# Reading an antibody interface on a class IV adenylate cyclase

Target, class IV adenylate cyclase: MQYEVEQKYAVPDRVMLELQLDKLGIVWGETVQQRDAYYNHPARDFAQTDEAIRIRTSAGKHCITYKGPRIDQTTKTRQEIELPLGPPATSDAAEQLLAALGFTYVAVVEKTRRTGTLPWQNQPLTIAIDEVAGLGTYIEIELMASEESLSVAQDVVQQVASKLQLQGSIRVGYLDLLLSDSHPQ

Starting antibody Fv: VH: EVQLVQSGAEVKKPGSSVKVSCKASGGTFSNYAYSWVRQAPGQGLEWMGGITVYYGTANYAQKFQGRVTITADESTSTAYMELSSLRSEDTAVYYCARDNHKFSGGSYLAVSWGQGTLVTVSS VL: NFMLTQPHSVSESPGKTVTISCTRSSGNINLNFVYWYQQRPGSAPTTVIYRNNKRPSGVPDRFSGSIDSSSNSASLTISGLKTEDEADYYCQSGDYSIETSVFGGGTKLTVL

Modelled complex:
């Protein structure tokens, strides 16, 4: 079983943060636009069970992702199952499949993401800097882990967050942030 | 709380244009989409169009395409609807509306409604 | 393009339960939000249900919304009916992928 170990923070000064990451030796990858459409299960309320399912479109590619309940109090650690959709699959076809199963629409999250790989203690750490429509700028620090390596991965993610002097970790996803408040943050 | 305050009633001649304003308070203006909905006397609600302020993108119902222009001014937190080439059947109450989402991009739906603006088209 | 069809009128006695339907002609009802509005004569609409089944602050819990994907429809249910519930009711839904929206034709609720 594969887990996503993640911490998320608001970023008030993106330029300064990127300079810090450059000094740590980050290797930047692509910047892409992502569109995540989220759906709710017909029999259990994912807002109550702390689950998520989405159809992501990124650089013309589509995938369906399931995220299980968070299992850690300090990080966004949760099971993640990702099913890439090869051509000729479309987001419309995937959406029709979920509709036939009784899933209901929740919302769309749109963002521009710059991803990088940070070499940290022989771990393949992923950094994402997001500009999220309607929310602002965020950083995600992520490491994939097995059940056996879960606690080590959590420690690694926390070490990097501390090194970057990030405070006030956000344990909820962008969907929750988008839906939780009608007032400015 | 969200408040949507519209400009006052107007009397217009056929062939002219009207521009109705909707000043929003509560929340960051650019994080929301705003709808315009009209109701002719004795009739139901009719969606005219809306604007996603973050992108500056307006969408229109086919019936009004070419006659309606929807805009937003972020500096004053105000959405506008302009209807041109007015006819007597454009006599209606015009409402602005907003969802309580910060941003959703999609169907233009409403949790908050303006008080309405009566536009009367007569010679 | 799609339509939302509501009954023209419904009536029921105080204390009883009424259900108002909203049927979508094409596309899937469960893939877009459904909202419900109450409008009394001479007043602006007010929202009684948003996002299929949620109530804004101040709306009594006797108002509820539901989705039935098998009939491609939404329902507004008002239990414990009161004379003050007499109004016109509209459903609204859309197509989030092309960013368009449609109202139902409206239903006059009479409380006898």
């Amino acid at each position: 079983m594969q887990y996503e170990v993640e911490q998320k923070y608001a970023v008030p000064d993106r330029v300064m943060l990127e300079l810090q990451l450059d000094k740590l030796g980050i290797v930047w990858g692509e910047t892409v636009q992502q569109r995540d459409a989220y759906y709710n299960h017909p029999a259990r309320d994912f807002a109550q069970t702390d689950e998520a399912i989405r159809i992501r479109t990124s650089a013309g590619k589509h995938c369906i992702t399931y995220k299980g309940p968070r299992i850690d109090q300090t990080t966004k650690t949760r099971q993640e199952i990702e099913l890439p959709l090869g051509p000729p699959a479309t987001s419309d076809a995937a959406e029709q499949l979920l509709a036939a199963l009784g899933f209901t629409y929740v919302a769309v999250v749109e963002k521009t993401r710059r991803t990088g790989t940070l070499p940290w203690q022989n771990q393949p750490l992923t950094i994402a800097i997001d500009e999220v429509a309607g929310l602002g700028t965020y950083i995600e620090i992520e490491l994939m882990a097995s059940e056996e390596s879960l606690s080590v991965a959590q420690d690694v993610v926390q070490q990097v967050a501390s090194k970057l002097q990030l405070q006030g970790s956000i344990r909820v996803g962008y969907l929750d942030l988008l839906l939780s408040d009608s007032h400015p943050q | 709380e969200v408040q949507l305050v519209q400009s006052g009633a107007e009397v217009k001649k056929p062939g002219s244009s009207v521009k109705v304003s909707c000043k929003a308070s509560g929340g960051t203006f650019s994080n929301y989409a705003y709808s315009w909905v009209r109701q002719a006397p004795g009739q139901g609600l009719e969606w005219m169009g809306g604007i996603t302020v973050y992108y500056g993108t307006a969408n229109y119902a086919q019936k009004f395409q070419g006659r309606v222009t929807i805009t937003a001014d972020e500096s004053t937190s105000t959405a506008y609807m302009e209807l041109s080439s007015l006819r007597s059947e454009d006599t209606a109450v015009y409402y602005c509306a907003r969802d309580n989402h910060k941003f959703s991009g999609g169907s233009y739906l409403a949790v908050s409604w303006g008080q309405g603006t009566l536009v009367t088209v007569s010679s | 393009n799609f339509m939302l069809t509501q009954p023209h009128s419904v009536s029921e006695s105080p204390g009883k339960t009424v259900t108002i339907s909203c049927t979508r002609s094409s596309g899937n009802i469960n893939l877009n939000f459904v909202y419900w509005y109450q409008q009394r004569p001479g007043s602006a609409p007010t929202t009684v249900i948003y996002r299929n089944n949620k109530r804004p602050s101040g709306v009594p819990d006797r108002f509820s919304g539901s989705i039935d994907s098998s009939s491609n429809s939404a329902s507004l249910t008002i239990s414990g009916l009161k004379t003050e519930d007499e109004a016109d009711y509209y459903c609204q839904s859309g197509d989030y992928s092309i960013e368009t929206s449609v109202f139902g034709g409206g239903t006059k609720l009479t409380v006898l």

The prefixes H: and L: mark the antibody's heavy and light chains, each numbered sequentially; unprefixed residues belong to the target. Initially, the light chain meets a helix bearing Glu95, Gln96 and Ala99 and a strand around Tyr105. The heavy chain reaches Glu110, the Ala133–Gly134 loop and the Leu178 region.

All structures and binding outcomes here are computed, not measured. Each mutant is compared with the parent sequence, the best design so far.

## 1. H:K102D

Problem: Does H:K102D help or hurt?

Solution: It hurts predicted binding. In CDR-H3, H:Lys102 rests against Leu135, Leu178 and Asp181. The mutant has no reliable pose, but shorter, negative aspartate may sacrifice packing and repel Asp181.

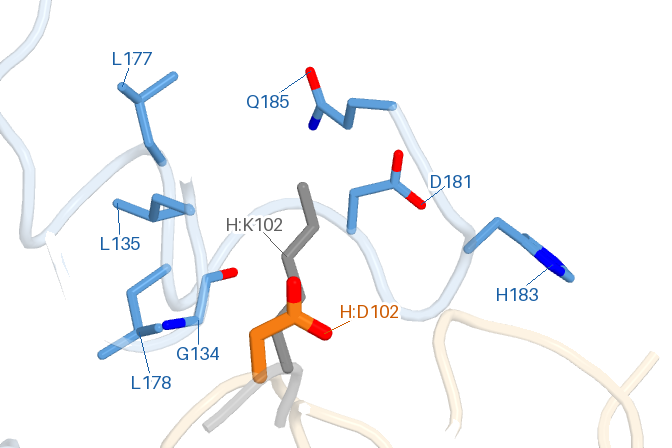
H:K102D overlaid on the parent pose near Leu178 and Asp181, with the old side chain gray, the new orange and target residues blue. Throughout, dashed lines are the polar contacts of just the one model drawn; the text counts only contacts that most of the models share.

## 2. L:N32E

Problem: What is the net effect of L:N32E?

Solution: A predicted loss in binding. L:Asn32 in CDR-L1 only grazes Tyr105, and the mutant cannot be placed confidently. So faint a contact does not explain the loss.

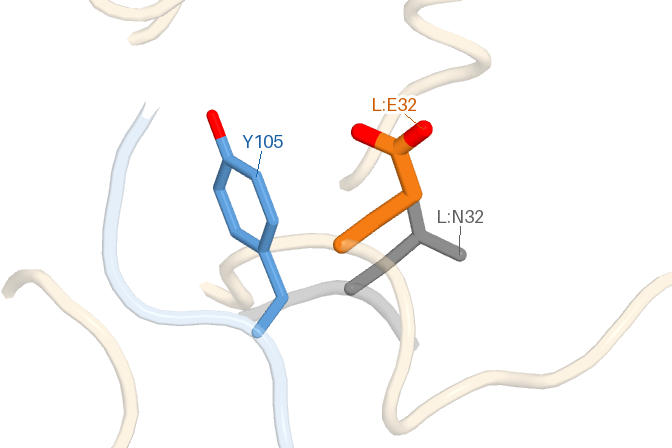
L:N32E beside Tyr105.

## 3. H:K102Y

Problem: Does H:K102Y improve binding?

Solution: No, modelled binding worsens, and the pose is uncertain. A rigid, neutral ring may fit between Leu135, Leu178 and Asp181 less well than flexible, positive lysine.

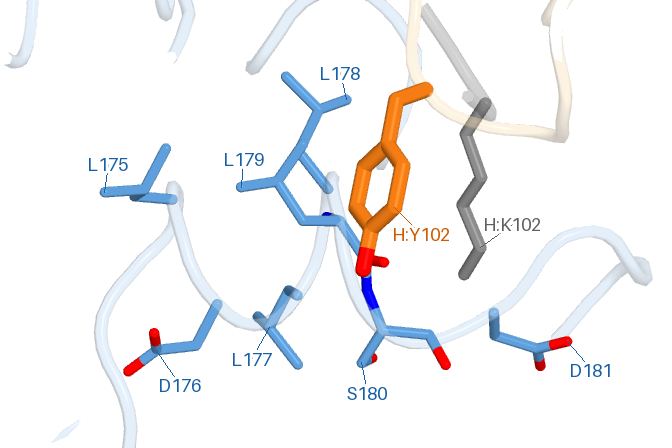
H:K102Y overlaid on the parent pose near Leu177, Leu178 and Asp181.

## 4. L:N28D

Problem: How does L:N28D affect recognition of the target?

Solution: Predicted recognition suffers. L:Asn28 in CDR-L1 hydrogen-bonds to Gln96 and touches Ala99. Aspartate yields no dependable pose; its charge or lack of a side-chain hydrogen-bond donor may be responsible.

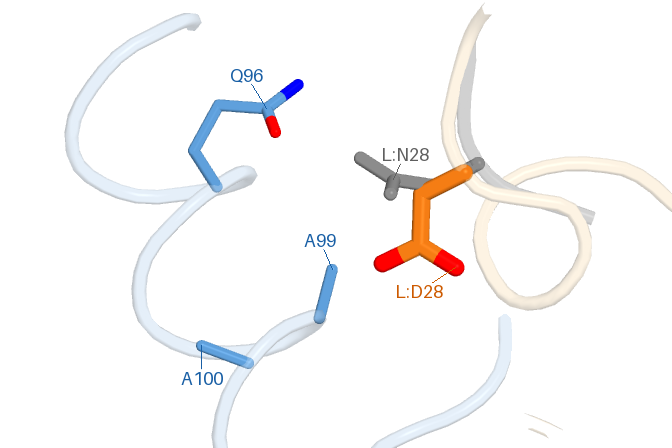
L:N28D overlaid on the parent pose near Gln96 and Ala99.

## 5. L:Y96R

Problem: Would L:Y96R bind better or worse than the parent sequence?

Solution: Far better, by prediction. In CDR-L3, tyrosine hydrogen-bonds to Tyr39 and Glu95 and lies against Tyr105 and Val108. Arginine keeps the Tyr105 contact and forms a salt bridge with Glu95, apparently outweighing the lost contacts and the nearby positive Arg35. The substitution is carried forward.

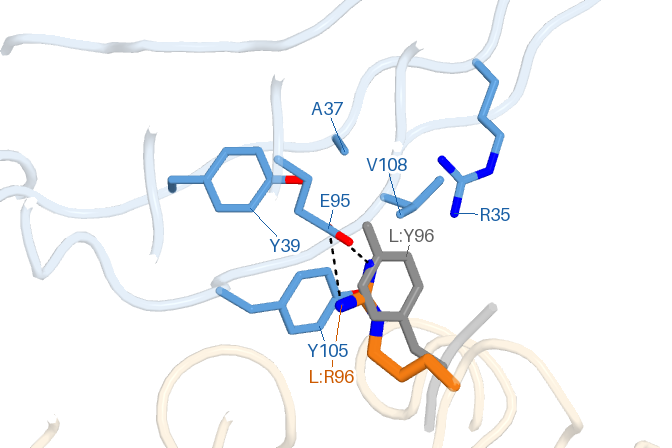
L:Y96R among Arg35, Tyr39, Glu95 and Tyr105.

## 6. L:F33P and L:S97K

Problem: What verdict would you give L:F33P with L:S97K?

Solution: Favourable; computed binding goes up, and both are kept. In CDR-L1, proline retains phenylalanine's contact with Tyr105 but not Val106. In CDR-L3, lysine forms salt bridges with Asp92 and Glu95, where serine had no lasting partner.

The pose also shifts: H:His101 meets Leu179, and H:Lys102 gains a backbone-to-backbone hydrogen bond with Leu178. Charge pairing plausibly contributes, but neither substitution is tested alone.

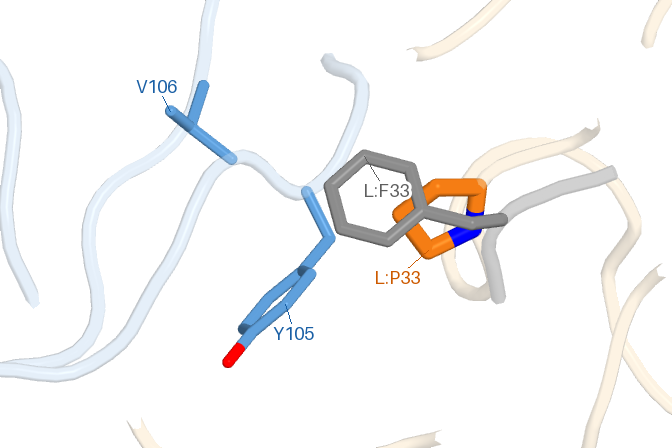
L:F33P beside Tyr105 and Val106.

## 7. H:G105A and L:S57F

Problem: Do H:G105A and L:S57F together help or hurt?

Solution: Neither, in the model. H:Gly105 in CDR-H3 brushes Tyr105 and Val108, and L:Ser57 in CDR-L2 touches Gln185; neither replacement holds a contact. H:Phe103 gains packing with Glu110 and Ala133, perhaps offsetting the loss of the L:Asn28 bond to Gln96.

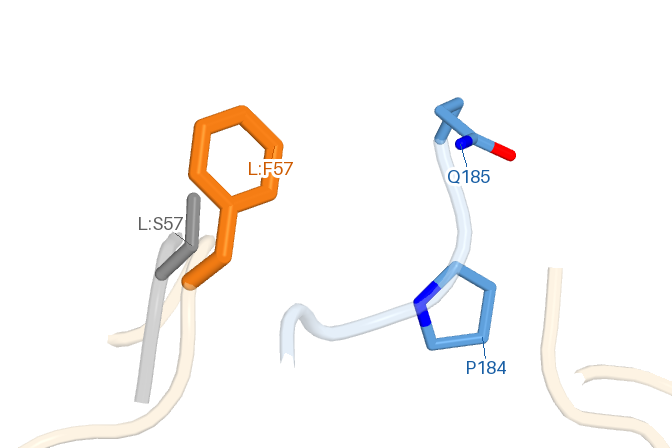
L:S57F near Pro184 and Gln185.

## 8. L:L31F and L:R96L

Problem: What is the net effect of L:L31F with L:R96L?

Solution: A large loss in predicted binding. In CDR-L1, phenylalanine adds Leu98 and Tyr105 to leucine's contacts with Tyr39, Glu95 and Ala99. L:Leu96 still touches Tyr105 but cannot form the Glu95 salt bridge, and L:Asn28 loses its Gln96 bond. Extra packing seems a poor exchange for these polar interactions, though either substitution could be responsible.

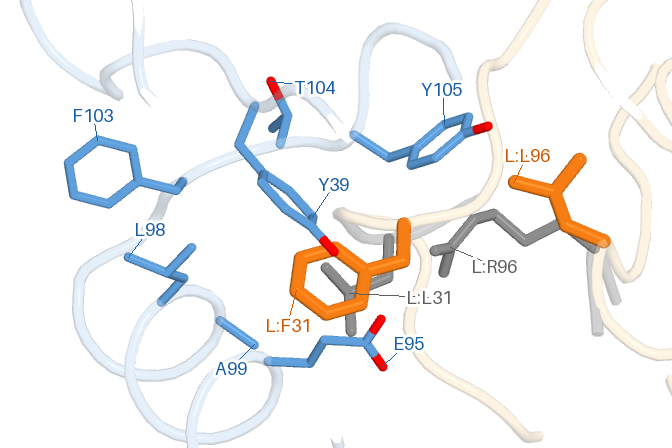
L:L31F and L:R96L among Tyr39, Glu95, Leu98 and Tyr105.

## 9. L:P56S

Problem: Does L:P56S improve binding?

Solution: No, the prediction is roughly neutral. This CDR-L2 proline only skims Pro184, and serine finds no stable partner. Elsewhere, H:Phe103 meets Ala133 and L:Lys54 pairs with Asp45, without evident benefit.

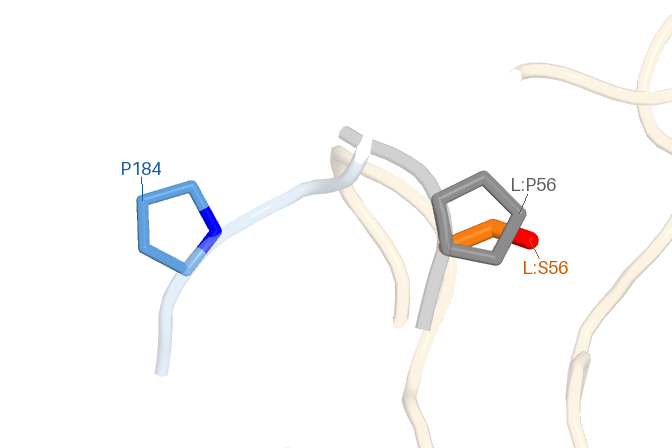
L:P56S near Pro184.

## 10. H:Y32R

Problem: What does H:Y32R do to recognition?

Solution: Modelled recognition looks essentially the same. In CDR-H1, a hydrogen bond to Asp181 becomes a salt bridge. H:Asn31 also bonds to the Gly134 backbone, and L:Lys54 pairs with Asp45. The cost of stripping water from these charges may cancel their attraction.

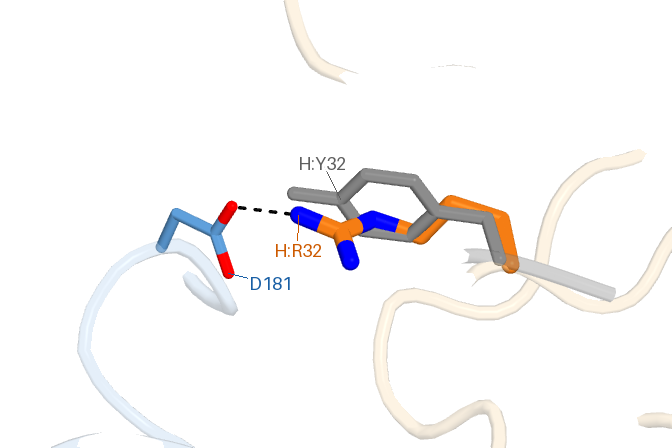
H:Y32R beside Asp181.

## 11. H:F103V

Problem: Would H:F103V bind better or worse than the parent sequence?

Solution: Better, as computed, so it is kept. This CDR-H3 position trades a glancing contact with Leu178 for equally faint ones with Ala133 and Gly134. H:Tyr54 gains packing with Gly134, H:His101 reaches Ala107 and L:Lys54 pairs with Asp45, while L:Leu31 leaves Tyr39. The smaller side chain probably helps indirectly, letting its neighbours settle.

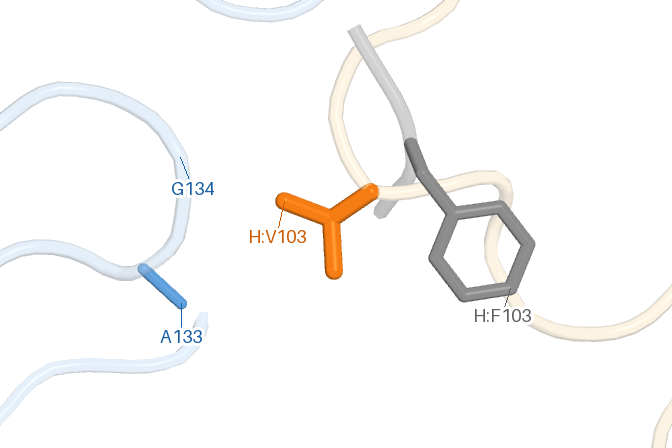
H:F103V near Ala133 and Gly134.

## 12. L:N30S

Problem: What verdict would you give L:N30S?

Solution: Neutral; predicted binding is flat. In CDR-L1, serine loses asparagine's hydrogen bonds to the backbones of Ala99 and Phe103. It preserves the Thr104 packing and the backbone-to-backbone bond with Tyr105, which may matter more.

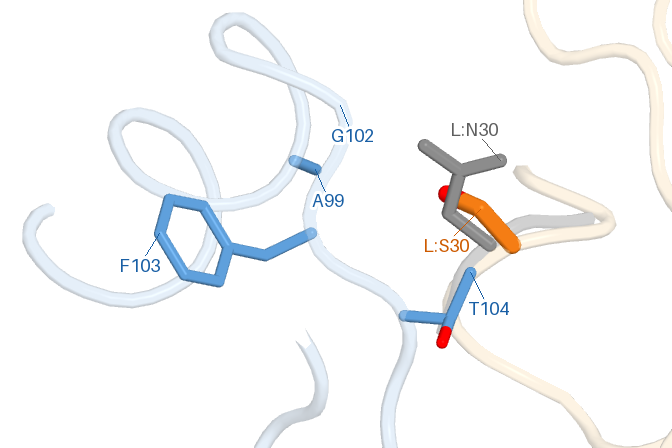
L:N30S beside Ala99, Phe103 and Thr104.

## 13. H:H101F

Problem: Does H:H101F help or hurt?

Solution: Neither, by prediction. At this CDR-H3 position, both rings lie against Ala107, Leu178 and Leu179, suggesting that this nonpolar patch has no need of histidine's nitrogens.

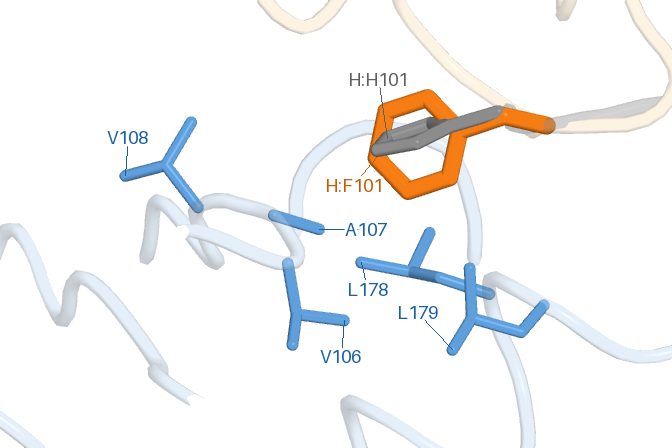
H:H101F among Ala107, Leu178 and Leu179.

## 14. H:N31W and L:R96N

Problem: What is the net effect of H:N31W with L:R96N?

Solution: A loss in computed binding. In CDR-H1, tryptophan gives up asparagine's hydrogen bond and packing with Gly134 and touches His183 instead. Short, neutral L:Asn96 loses the Glu95 salt bridge and scarcely reaches Tyr105. Either loss could account for the decline.

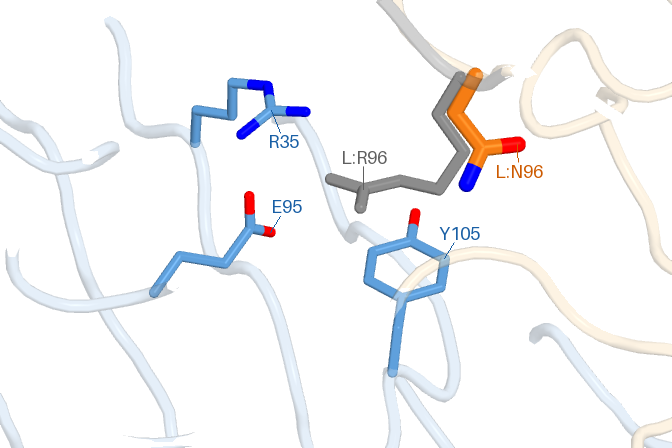
L:R96N near Arg35, Glu95 and Tyr105.

## 15. L:P33N

Problem: Does L:P33N improve binding?

Solution: No, it is expected to be roughly neutral. Proline's packing against Tyr105 gives way to a hydrogen bond with the Val106 backbone, apparently an even trade.

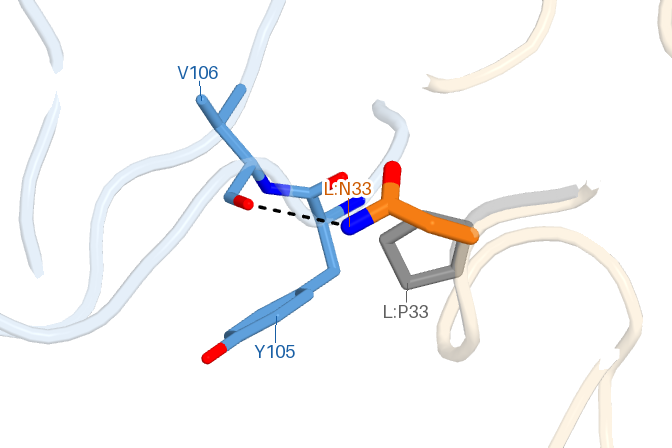
L:P33N beside Tyr105 and Val106.

## 16. H:K102Y and L:R51L

Problem: How do H:K102Y and L:R51L together affect recognition?

Solution: Predicted recognition suffers. H:Lys102 bonds to the backbones of Leu177 and Leu178 and rests against Leu178, whereas tyrosine merely grazes Tyr105. H:Tyr54 also loses Gly134, and H:His101 loses Ala107. In CDR-L2, leucine preserves arginine's Leu179 contact. Since H:K102Y alone hurts in mutant 3, it is the likelier cause.

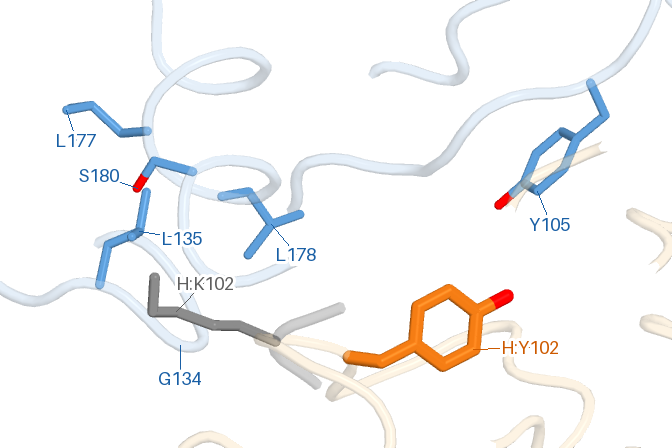
H:K102Y near Tyr105, Leu177 and Leu178.

## 17. H:N31R and H:N100S

Problem: Would H:N31R with H:N100S bind better or worse than the parent sequence?

Solution: Worse, in the model. H:Arg31 keeps the Gly134 interactions and adds packing with Leu135. In CDR-H3, serine drops asparagine's faint contacts along Leu178–Asp181, and neighbouring H:His101 leaves Ala107. The loop may be less well supported, but the two effects cannot be separated.

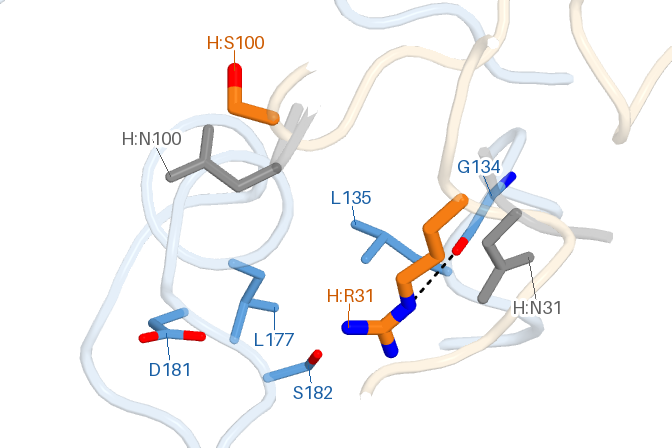
H:N31R and H:N100S near Gly134, Leu135 and Asp181.

## What this target wants

The best design combines L:Y96R, L:F33P, L:S97K and H:F103V, and is predicted to bind far better than the start.

Final sequence: VH: EVQLVQSGAEVKKPGSSVKVSCKASGGTFSNYAYSWVRQAPGQGLEWMGGITVYYGTANYAQKFQGRVTITADESTSTAYMELSSLRSEDTAVYYCARDNHKVSGGSYLAVSWGQGTLVTVSS VL: NFMLTQPHSVSESPGKTVTISCTRSSGNINLNPVYWYQQRPGSAPTTVIYRNNKRPSGVPDRFSGSIDSSSNSASLTISGLKTEDEADYYCQSGDRKIETSVFGGGTKLTVL

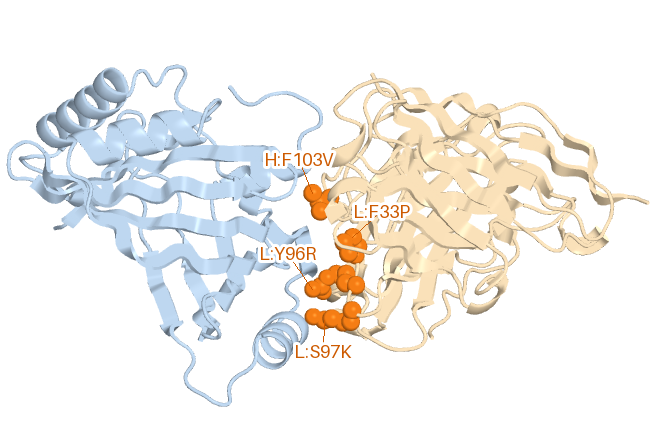
The final complex, with the target pale blue, the binder pale orange and the substituted side chains as orange spheres.

The predictions favour long, positive side chains facing the acidic helix. The clearest case is L:Arg96 at Glu95; L:Lys97 reaches Asp92 and Glu95, though its contribution is never isolated. Nearby, they prefer asparagine to aspartate at L:28, opposite Gln96, while L:Leu31 supplies packing. The Tyr105 strand is more tolerant, accepting asparagine or serine at L:30 and proline or asparagine at L:33.

On the heavy chain, they favour lysine at H:102 beside Leu177 and Leu178, and valine over phenylalanine at H:103. Either histidine or phenylalanine at H:101 covers the nonpolar patch. H:Asn31, H:Tyr54 and H:Tyr55 engage the Ala133–Gly134 loop and Glu110, although the tyrosines are never varied.

The predictions argue against acidic replacements at H:102, L:28 and L:32, against tyrosine at H:102 and, on evidence from paired substitutions, against removing the charge at L:96. Added contacts alone do not guarantee better predicted binding.